A loop proline, followed directly by a phenylalanine, is the landmark of this site on a sulfotransferase domain-containing protein from a viral metagenome. The binder was a nanobody. All structures and outcomes here were predicted by a model, and none was checked in the lab.

Target sequence: MYIHLNLLGPYNSGTNIINNLLIKSFNDEIKYEGTIHIWKHSINLKDIEKSIKNNKDTLFVVVYRPLYSWFKSMEKEKYDIIWDKKIDSEITFSKIKFKNIIELYEEYYRMYKYLIETYENVICLEYYKICDINISYNYITQKVKPFNIDLLDTDSYNKILNTRSKKHGYPVNNSQEALDKKKILDEEQQEDFPINYDIVNFYEEEI

Starting nanobody: EVQLVESGGGVVQPGGSLRLSCVASRIISSIKVMAWYRQTPGNQRDWLATIFLSGSTNYADSVKGRFTVSRDNAKNTVYLQMNSLRPEDTALYYCRDVLRGYWGQGTLVTVSS

Modelled complex:
Amino acid sequence: MYIHLNLLGPYNSGTNIINNLLIKSFNDEIKYEGTIHIWKHSINLKDIEKSIKNNKDTLFVVVYRPLYSWFKSMEKEKYDIIWDKKIDSEITFSKIKFKNIIELYEEYYRMYKYLIETYENVICLEYYKICDINISYNYITQKVKPFNIDLLDTDSYNKILNTRSKKHGYPVNNSQEALDKKKILDEEQQEDFPINYDIVNFYEEEI
Amino acid sequence: EVQLVESGGGVVQPGGSLRLSCVASRIISSIKVMAWYRQTPGNQRDWLATIFLSGSTNYADSVKGRFTVSRDNAKNTVYLQMNSLRPEDTALYYCRDVLRGYWGQGTLVTVSS
């Protein structure tokens, strides 16, 4: 059986890197065509739901990236979003106004939570677990095997992961930086722009 | 708050059978995609079988033909029927809500003469 992939995630969530990693890491029987059923950065729930319902042979893959690291990436490249790059400032995306970038993030991941809970062909992959070469192969294997999807062998997979890391200056690690980012999010919840920890608790799986 | 509880593990002779159960708490509104895994000491959890809401199933090659996954949606329960058990099937067996990422605590199966 052939299966298609459709990535979902905000700008800068790592959807392009992860998509390319996954396409190269599955055998030739997985087809990720240029035929994207829905734009990966869409925030339109009705359109996404229609695509999921109409494409039951497609695995929809949400990419989760923690708020702090995502915010820092958005500061570097905001694309077509109308935003002055300040955490507390109004932001406009897809003609929708959000009070701040945290609200945009929460809207995306609240929508994705609903999709994961409602449909059986929507999964989530955590960006930093994919990036950690020590756990990535096993993590992905545990997530995709239930859907009858096999990866290449460990050595081939890790070569693909390391090649992208070197060419893009992108660290593959379970770093203190990731821990520090989570601590900053916790502090901000108490004082400035608290994130809804129901979202964090849902997405950050225990191993 | 969310809990998956496995049961039915035990000691069995080679060639024997066991039936495992996984009950999801009522806080999980409905189970969608459920899977069974097993783990031996020092190793990762290996996927064994999946059951979808539709009743469709997938199996790992190592258990195909010997293990059968089934579901009872009214009881929010998934089963793993294990037949023709071998010593290498000795492991801690876990159920998982694949989409939500929840794991049970596991139930031990020992296949020994």
């Amino acid at each position: 059986m052939y299966i298609h992939l459709n990535l979902l995630g905000p700008y800068n969530s790592g959807t392009n890197i992860i998509n390319n990693l996954l396409i190269k890491s599955f055998n030739d029987e997985i087809k990720y065509e240029g035929t994207i059923h829905i734009w990966k950065h869409s925030i339109n729930l009705k359109d996404i739901e229609k695509s999921i319902k109409n494409n039951k042979d497609t695995l929809f893959v949400v990419v989760y990236r923690p708020l702090y690291s995502w915010f820092k990436s958005m500061e570097k490249e905001k694309y077509d979003i109308i935003w002055d790059k300040k955490i507390d400032s109004e932001i406009t995306f897809s003609k929708i106004k959000f009070k701040n970038i945290i609200e945009l993030y929460e809207e995306y991941y609240r929508m994705y939570k609903y999709l994961i809970e409602t449909y059986e062909n929507v999964i989530c992959l955590e960006y930093y677990k994919i990036c950690d070469i020590n756990i990535s192969y096993n993590y992905i294997t545990q997530k995709v095997k239930p859907f009858n999807i096999d990866l290449l062998d460990t050595d081939s997979y890790n070569k693909i992961l390391n090649t992208r890391s070197k060419k893009h200056g992108y660290p593959v690690n379970n770093s203190q930086e990731a821990l520090d980012k989570k601590k900053i999010l916790d502090e901000e919840q108490q004082e400035d722009f608290p994130i809804n920890y129901d979202i964090v608790n849902f997405y950050e799986e225990e191993i | 708050e969310v809990q998956l509880v496995e049961s039915g593990g035990g000691v069995v002779q080679p060639g024997g059978s066991l039936r495992l159960s996984c009950v999801a708490s009522r806080i999980i509104s409905s189970i969608k995609v459920m899977a069974w895994y097993r783990q031996t000491p020092g190793n990762q959890r290996d996927w064994l079988a999946t059951i979808f809401l539709s009743g469709s199933t997938n199996y790992a090659d190592s258990v195909k033909g010997r293990f059968t996954v089934s579901r009872d949606n009214a009881k929010n329960t998934v089963y793993l029927q294990m037949n023709s058990l071998r010593p290498e099937d000795t492991a801690l067996y876990y159920c998982r809500d694949v989409l939500r990422g929840y794991w049970g605590q596991g139930t031990l199966v020992t296949v020994s003469s």

Numbering runs sequentially along each chain, not by an antibody scheme. At the start, the nanobody's W47, T50 and V98 surrounded that proline, P146, while V33, F52, L53 and L99 gathered at the target's E120. Each step edited the baseline, meaning the best nanobody so far.

## Step 1: position 98

The edit was V to I at position 98 in CDR3, where valine rested against the target's P146 and F147. The variant scored far below the baseline and could not be placed with confidence. The space there may be too tight for an extra carbon.

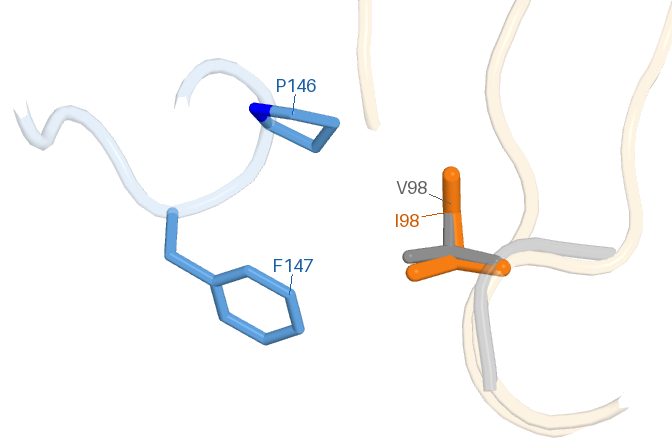
V to I at position 98 beside target P146 and F147, with the old side chain gray, the new one orange and target residues blue. In every panel, a dashed line is a polar contact in that particular model; the text goes by what most predictions agree on, which may be fewer bonds.

## Step 2: position 58

N to M at position 58 replaced a CDR2 asparagine that hydrogen-bonded to the backbone of target P146. A large predicted loss followed, with no reliable binding pose. Methionine's side chain cannot donate that bond, and in this background apparently nothing made up for it.

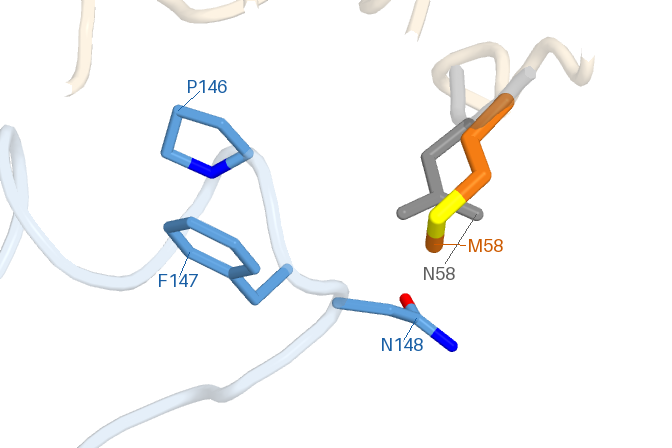
N to M at position 58, with target P146, F147 and N148.

## Step 3: positions 35, 53 and 54

This step combined A to F at position 35 in CDR1 with L to K at 53 and S to R at 54 in CDR2. A35 grazed target P146 and S54 grazed target E120, which L53 held through packing and a backbone hydrogen bond.

By the model, the variant was far less likely to bind, and its placement was uncertain. A ring crowding P146 is plausible, but no edit was isolated.

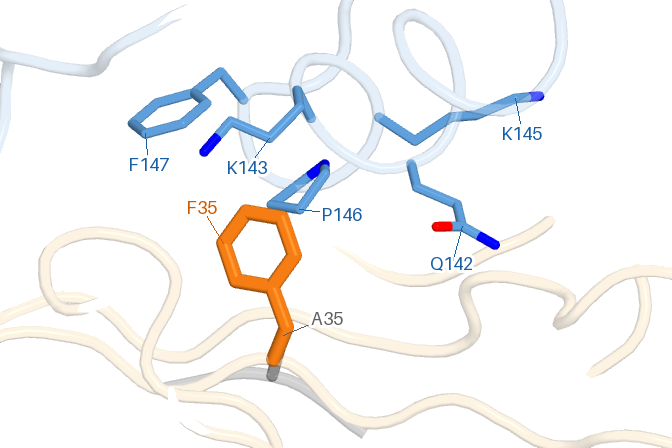
A to F at position 35, overlaid on the earlier pose, with target Q142, K143, K145, P146 and F147.

## Step 4: position 30

S to I at position 30 changed a CDR1 residue with no consistent target contact. It scored above the baseline and was carried forward.

Isoleucine made no steady contact either. Elsewhere, the nanobody's A35 settled against target P146, and its Q44 lost a hydrogen bond to target N138. These contacts do not clearly explain the gain.

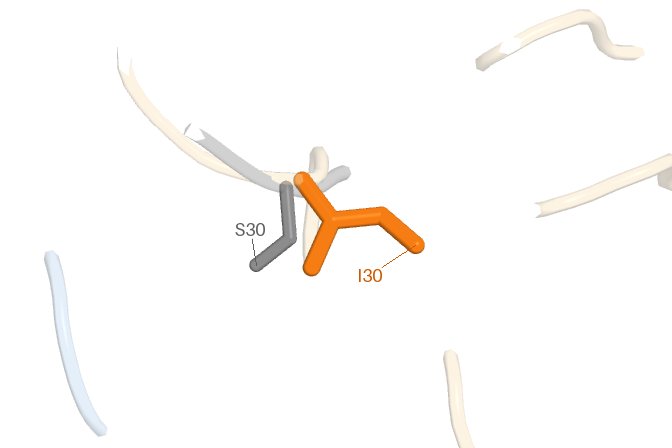
S to I at position 30, with no target residue near enough to draw.

## Step 5: positions 33, 50 and 54

The edits were V to A at position 33 in CDR1, plus T to D at 50 and S to A at 54 in CDR2. V33 leaned on target E120, S54 skimmed it, and T50 touched target P146 and hydrogen-bonded to its backbone.

Predicted affinity decreased sharply, and no convincing complex emerged. Aspartate would suit a backbone carbonyl poorly, and alanine offers less packing than valine, so either could have contributed.

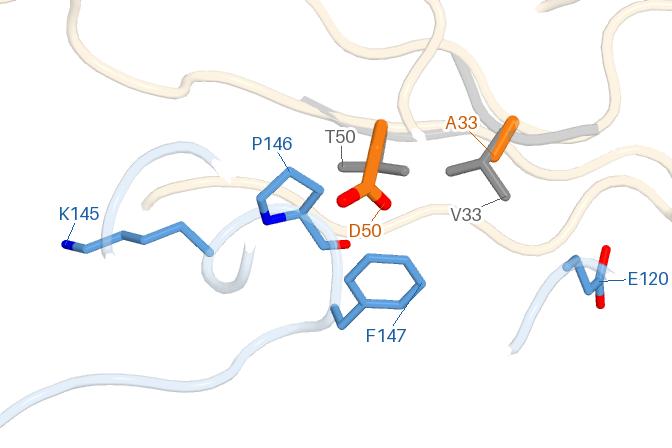
T to D at position 50 and V to A at 33, overlaid on the earlier pose, with target E120, K145, P146 and F147.

## Step 6: position 100

R to K at position 100 shortened a CDR3 side chain that only brushed the target's E117 and E205. The result was a poorer predicted binder. Lysine kept the charge and lay against target F202, so the contacts leave the loss unexplained.

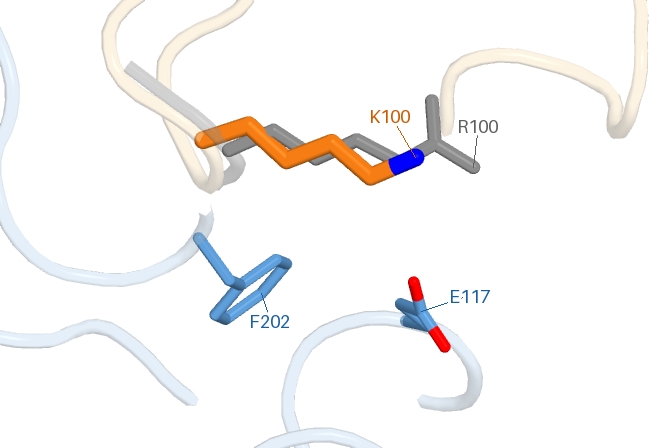
R to K at position 100, with target E117 and F202.

## Step 7: positions 52, 58 and 101

F to L at position 52 and N to L at 58, both in CDR2, came with G to E at 101 in CDR3. On the target, F52 had covered E120 and F147, N58 had bonded to the P146 backbone, and G101 had just reached E205.

This variant fell far below the baseline and lacked a dependable pose. Lost aromatic packing, a lost hydrogen bond and repulsion from E205 are all candidate causes.

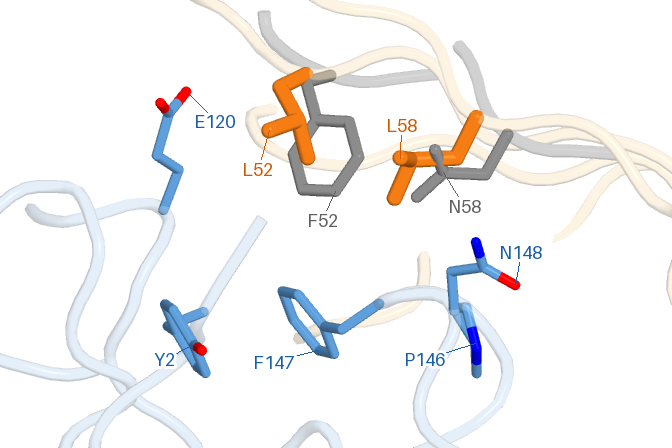
N to L at position 58 and F to L at 52, with target Y2, E120, P146, F147 and N148.

## Step 8: position 99

L to W at position 99 enlarged a CDR3 residue lying against target E120. The predicted loss was large. The model found no trustworthy pose, perhaps because the indole was too bulky for this spot.

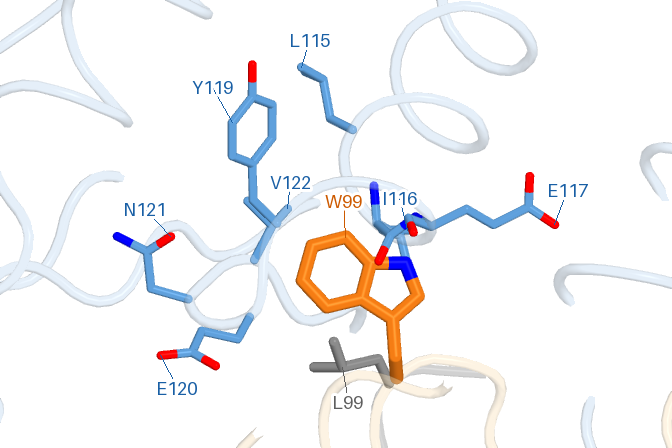
L to W at position 99, overlaid on the earlier pose, with target residues including I116, Y119, E120 and V122.

## Step 9: position 99 again

L to F at position 99 put a smaller ring at the same contact with target E120. It was a much poorer predicted binder, again without a reliable placement. Together, the two steps suggest that rigid aromatics fit badly here.

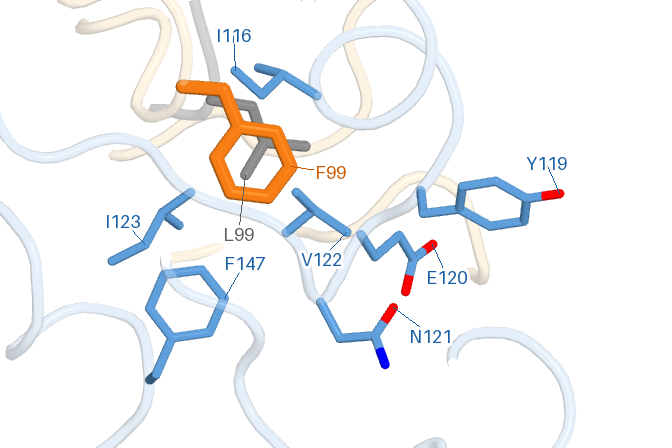
L to F at position 99, with target residues including E120, V122, I123 and F147.

## Step 10: positions 32, 53 and 58

K to R at position 32 in CDR1 joined L to R at 53 and N to L at 58. K32 lay along the target's T118 and E120, L53 now hardly reached E120, and N58 still bonded to the P146 backbone.

The model rated binding far less likely and settled on no clear pose. Losing the N58 bond may have mattered, though either arginine could share the blame.

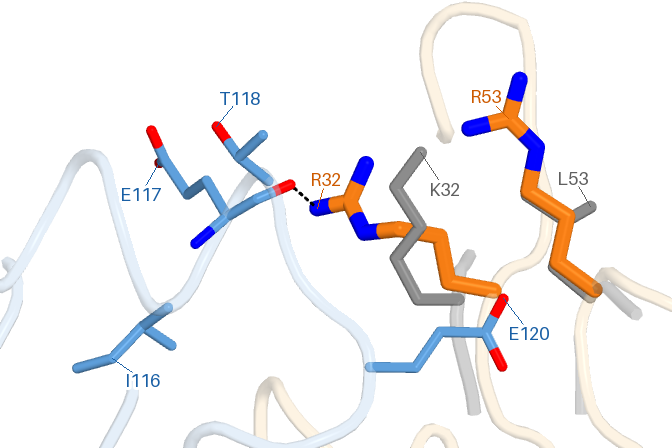
K to R at position 32 and L to R at 53, with target I116, E117, T118 and E120.

## Step 11: position 101

G to N at position 101 added a side chain where glycine had only grazed target E205. Predicted affinity increased, and this became the baseline.

Asparagine hydrogen-bonded to target K143 and rested against E205. A neutral amide probably suits a spot with both charges nearby. The nanobody's V33, L99 and R100 also gained packing against target F147, I123 and E117, respectively.

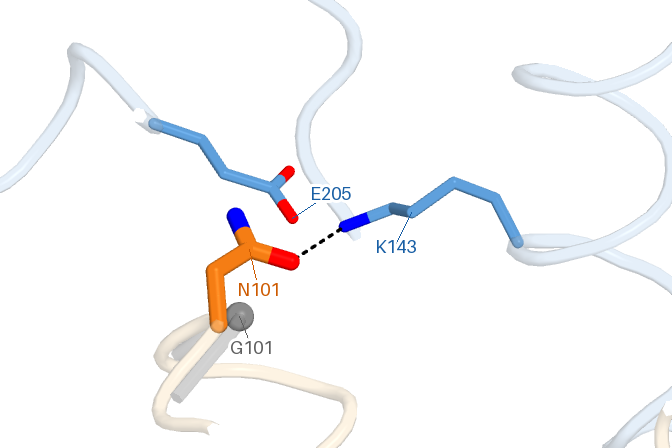
G to N at position 101, with target K143 and E205.

## Step 12: position 32

K to H at position 32 replaced the lysine lying along target T118 and E120. The variant scored far lower, and its position on the target was uncertain. A flexible, positive side chain may suit this acidic patch better than a short, mostly neutral ring.

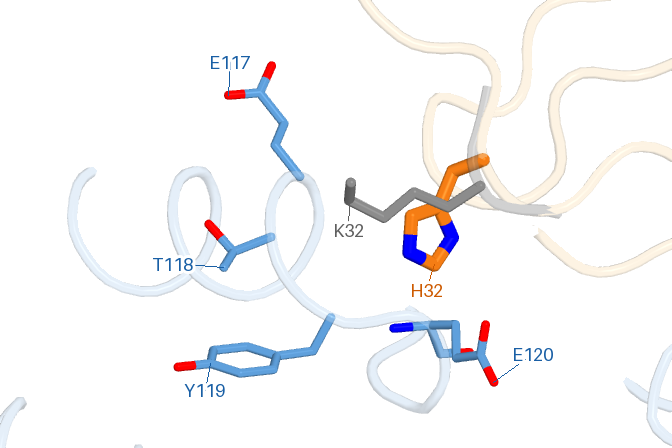
K to H at position 32, overlaid on the earlier pose, with target E117, T118, Y119 and E120.

## Step 13: positions 31, 99 and 101

The edits were I to L at position 31 in CDR1, L to K at 99 and N to E at 101. I31 had no stable contact, L99 touched target E120 and I123, and N101 engaged target K143 and E205. Together they brought a large predicted loss.

L31 still had no steady partner. K99 hydrogen-bonded to the target backbone at I116, Y119 and V122, while E101 formed a salt bridge with K143 and reached target E206 and I207. However, the nanobody's R96 lost its salt bridge to E205, and its A35 and R100 lost packing. The new bonds may not have repaid those losses and the cost of stripping water from charged groups.

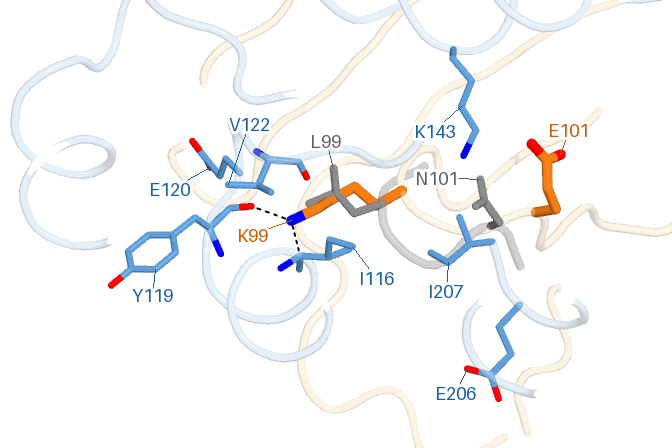
L to K at position 99 and N to E at 101, with target residues including I116, Y119, V122, K143 and E206.

## Step 14: position 33

V to H at position 33 replaced a valine nestled against target E120 and F147. Predicted affinity dropped steeply.

Histidine hydrogen-bonded to the backbone of target I116, but the pose shifted, and the nanobody's K32, A35 and Q44 lost packing against target T118, P146 and N138. Accommodating the larger, polar ring probably displaced the binder.

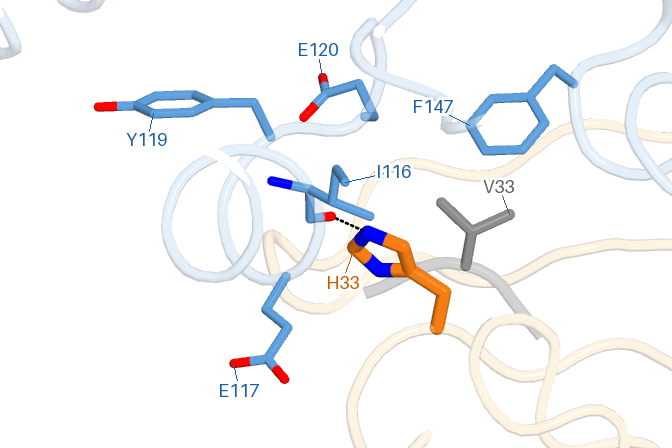
V to H at position 33, with target I116, E117, Y119, E120 and F147.

## Step 15: positions 29, 58 and 99

S to P at position 29 in CDR1 came with N to M at 58 and L to N at 99. S29 had no lasting contact, N58 bonded to the backbone of target P146, and L99 touched target E120 and I123. The combination was a better predicted binder and became the baseline.

P29 met target E117, M58 lay against target F147 and N148, and N99 hydrogen-bonded to the target backbone at E120 and V122. The nanobody's K32 also gained a bond to the E117 backbone. No single edit can take the credit. M58 alone had scored far lower in step 2, so its effect seems to depend on the surrounding sequence.

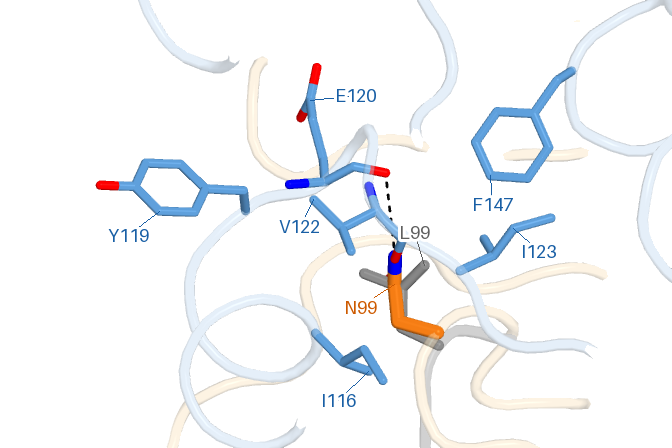
L to N at position 99, with target I116, Y119, E120, V122, I123 and F147.

## Step 16: position 100 again

R to K at position 100 was repeated, with arginine now resting against target E117 and F202. It scored about level with the baseline, which kept arginine.

Lysine retained the F202 contact, and its backbone hydrogen-bonded to target K143. The nanobody's N101 gained a bond to the backbone of target Y203, while its R96 lost one to that of Q142, possibly an even trade.

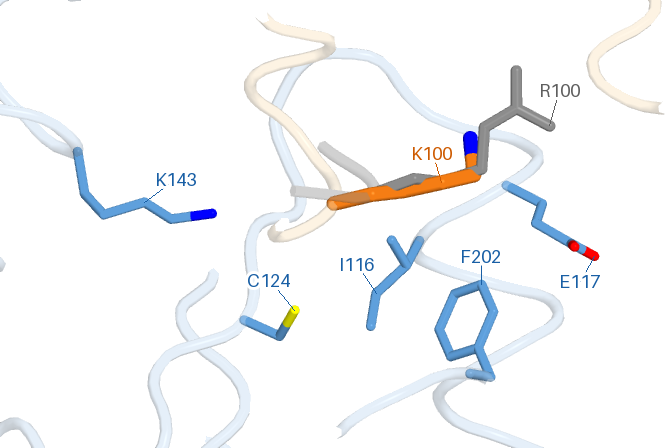
R to K at position 100, with target I116, E117, C124, K143 and F202.

## What the predictions favored

The best design came from step 15 and scored far above the start, carrying P29, I30, M58, N99 and N101.

Final nanobody: EVQLVESGGGVVQPGGSLRLSCVASRIIPIIKVMAWYRQTPGNQRDWLATIFLSGSTMYADSVKGRFTVSRDNAKNTVYLQMNSLRPEDTALYYCRDVNRNYWGQGTLVTVSS

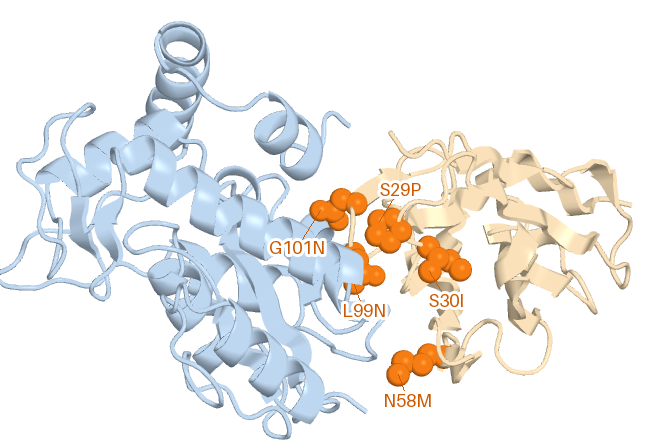
The final complex, with the target pale blue, the nanobody pale orange and side chains that differ from the start as orange spheres.

The predictions favored snug, largely nonpolar packing around the target's P146 and F147, supplied by the binder's V33, A35, W47, F52, M58 and V98. Around that core, they favored hydrogen bonds to the target backbone from the binder's K32, Y37, T50, R96 and N99, along with a neutral amide at position 101 beside target K143 and E205. Isoleucine was preferred to serine at 30, despite making no steady contact.

By the model, the binder edits to avoid were extra bulk at 98, aromatics at 99 and histidine at 32 or 33. New charges scored poorly too, although they were only tried alongside other edits. Positions 58 and 100 appeared to depend on context, so edits there are worth rechecking whenever the baseline changes.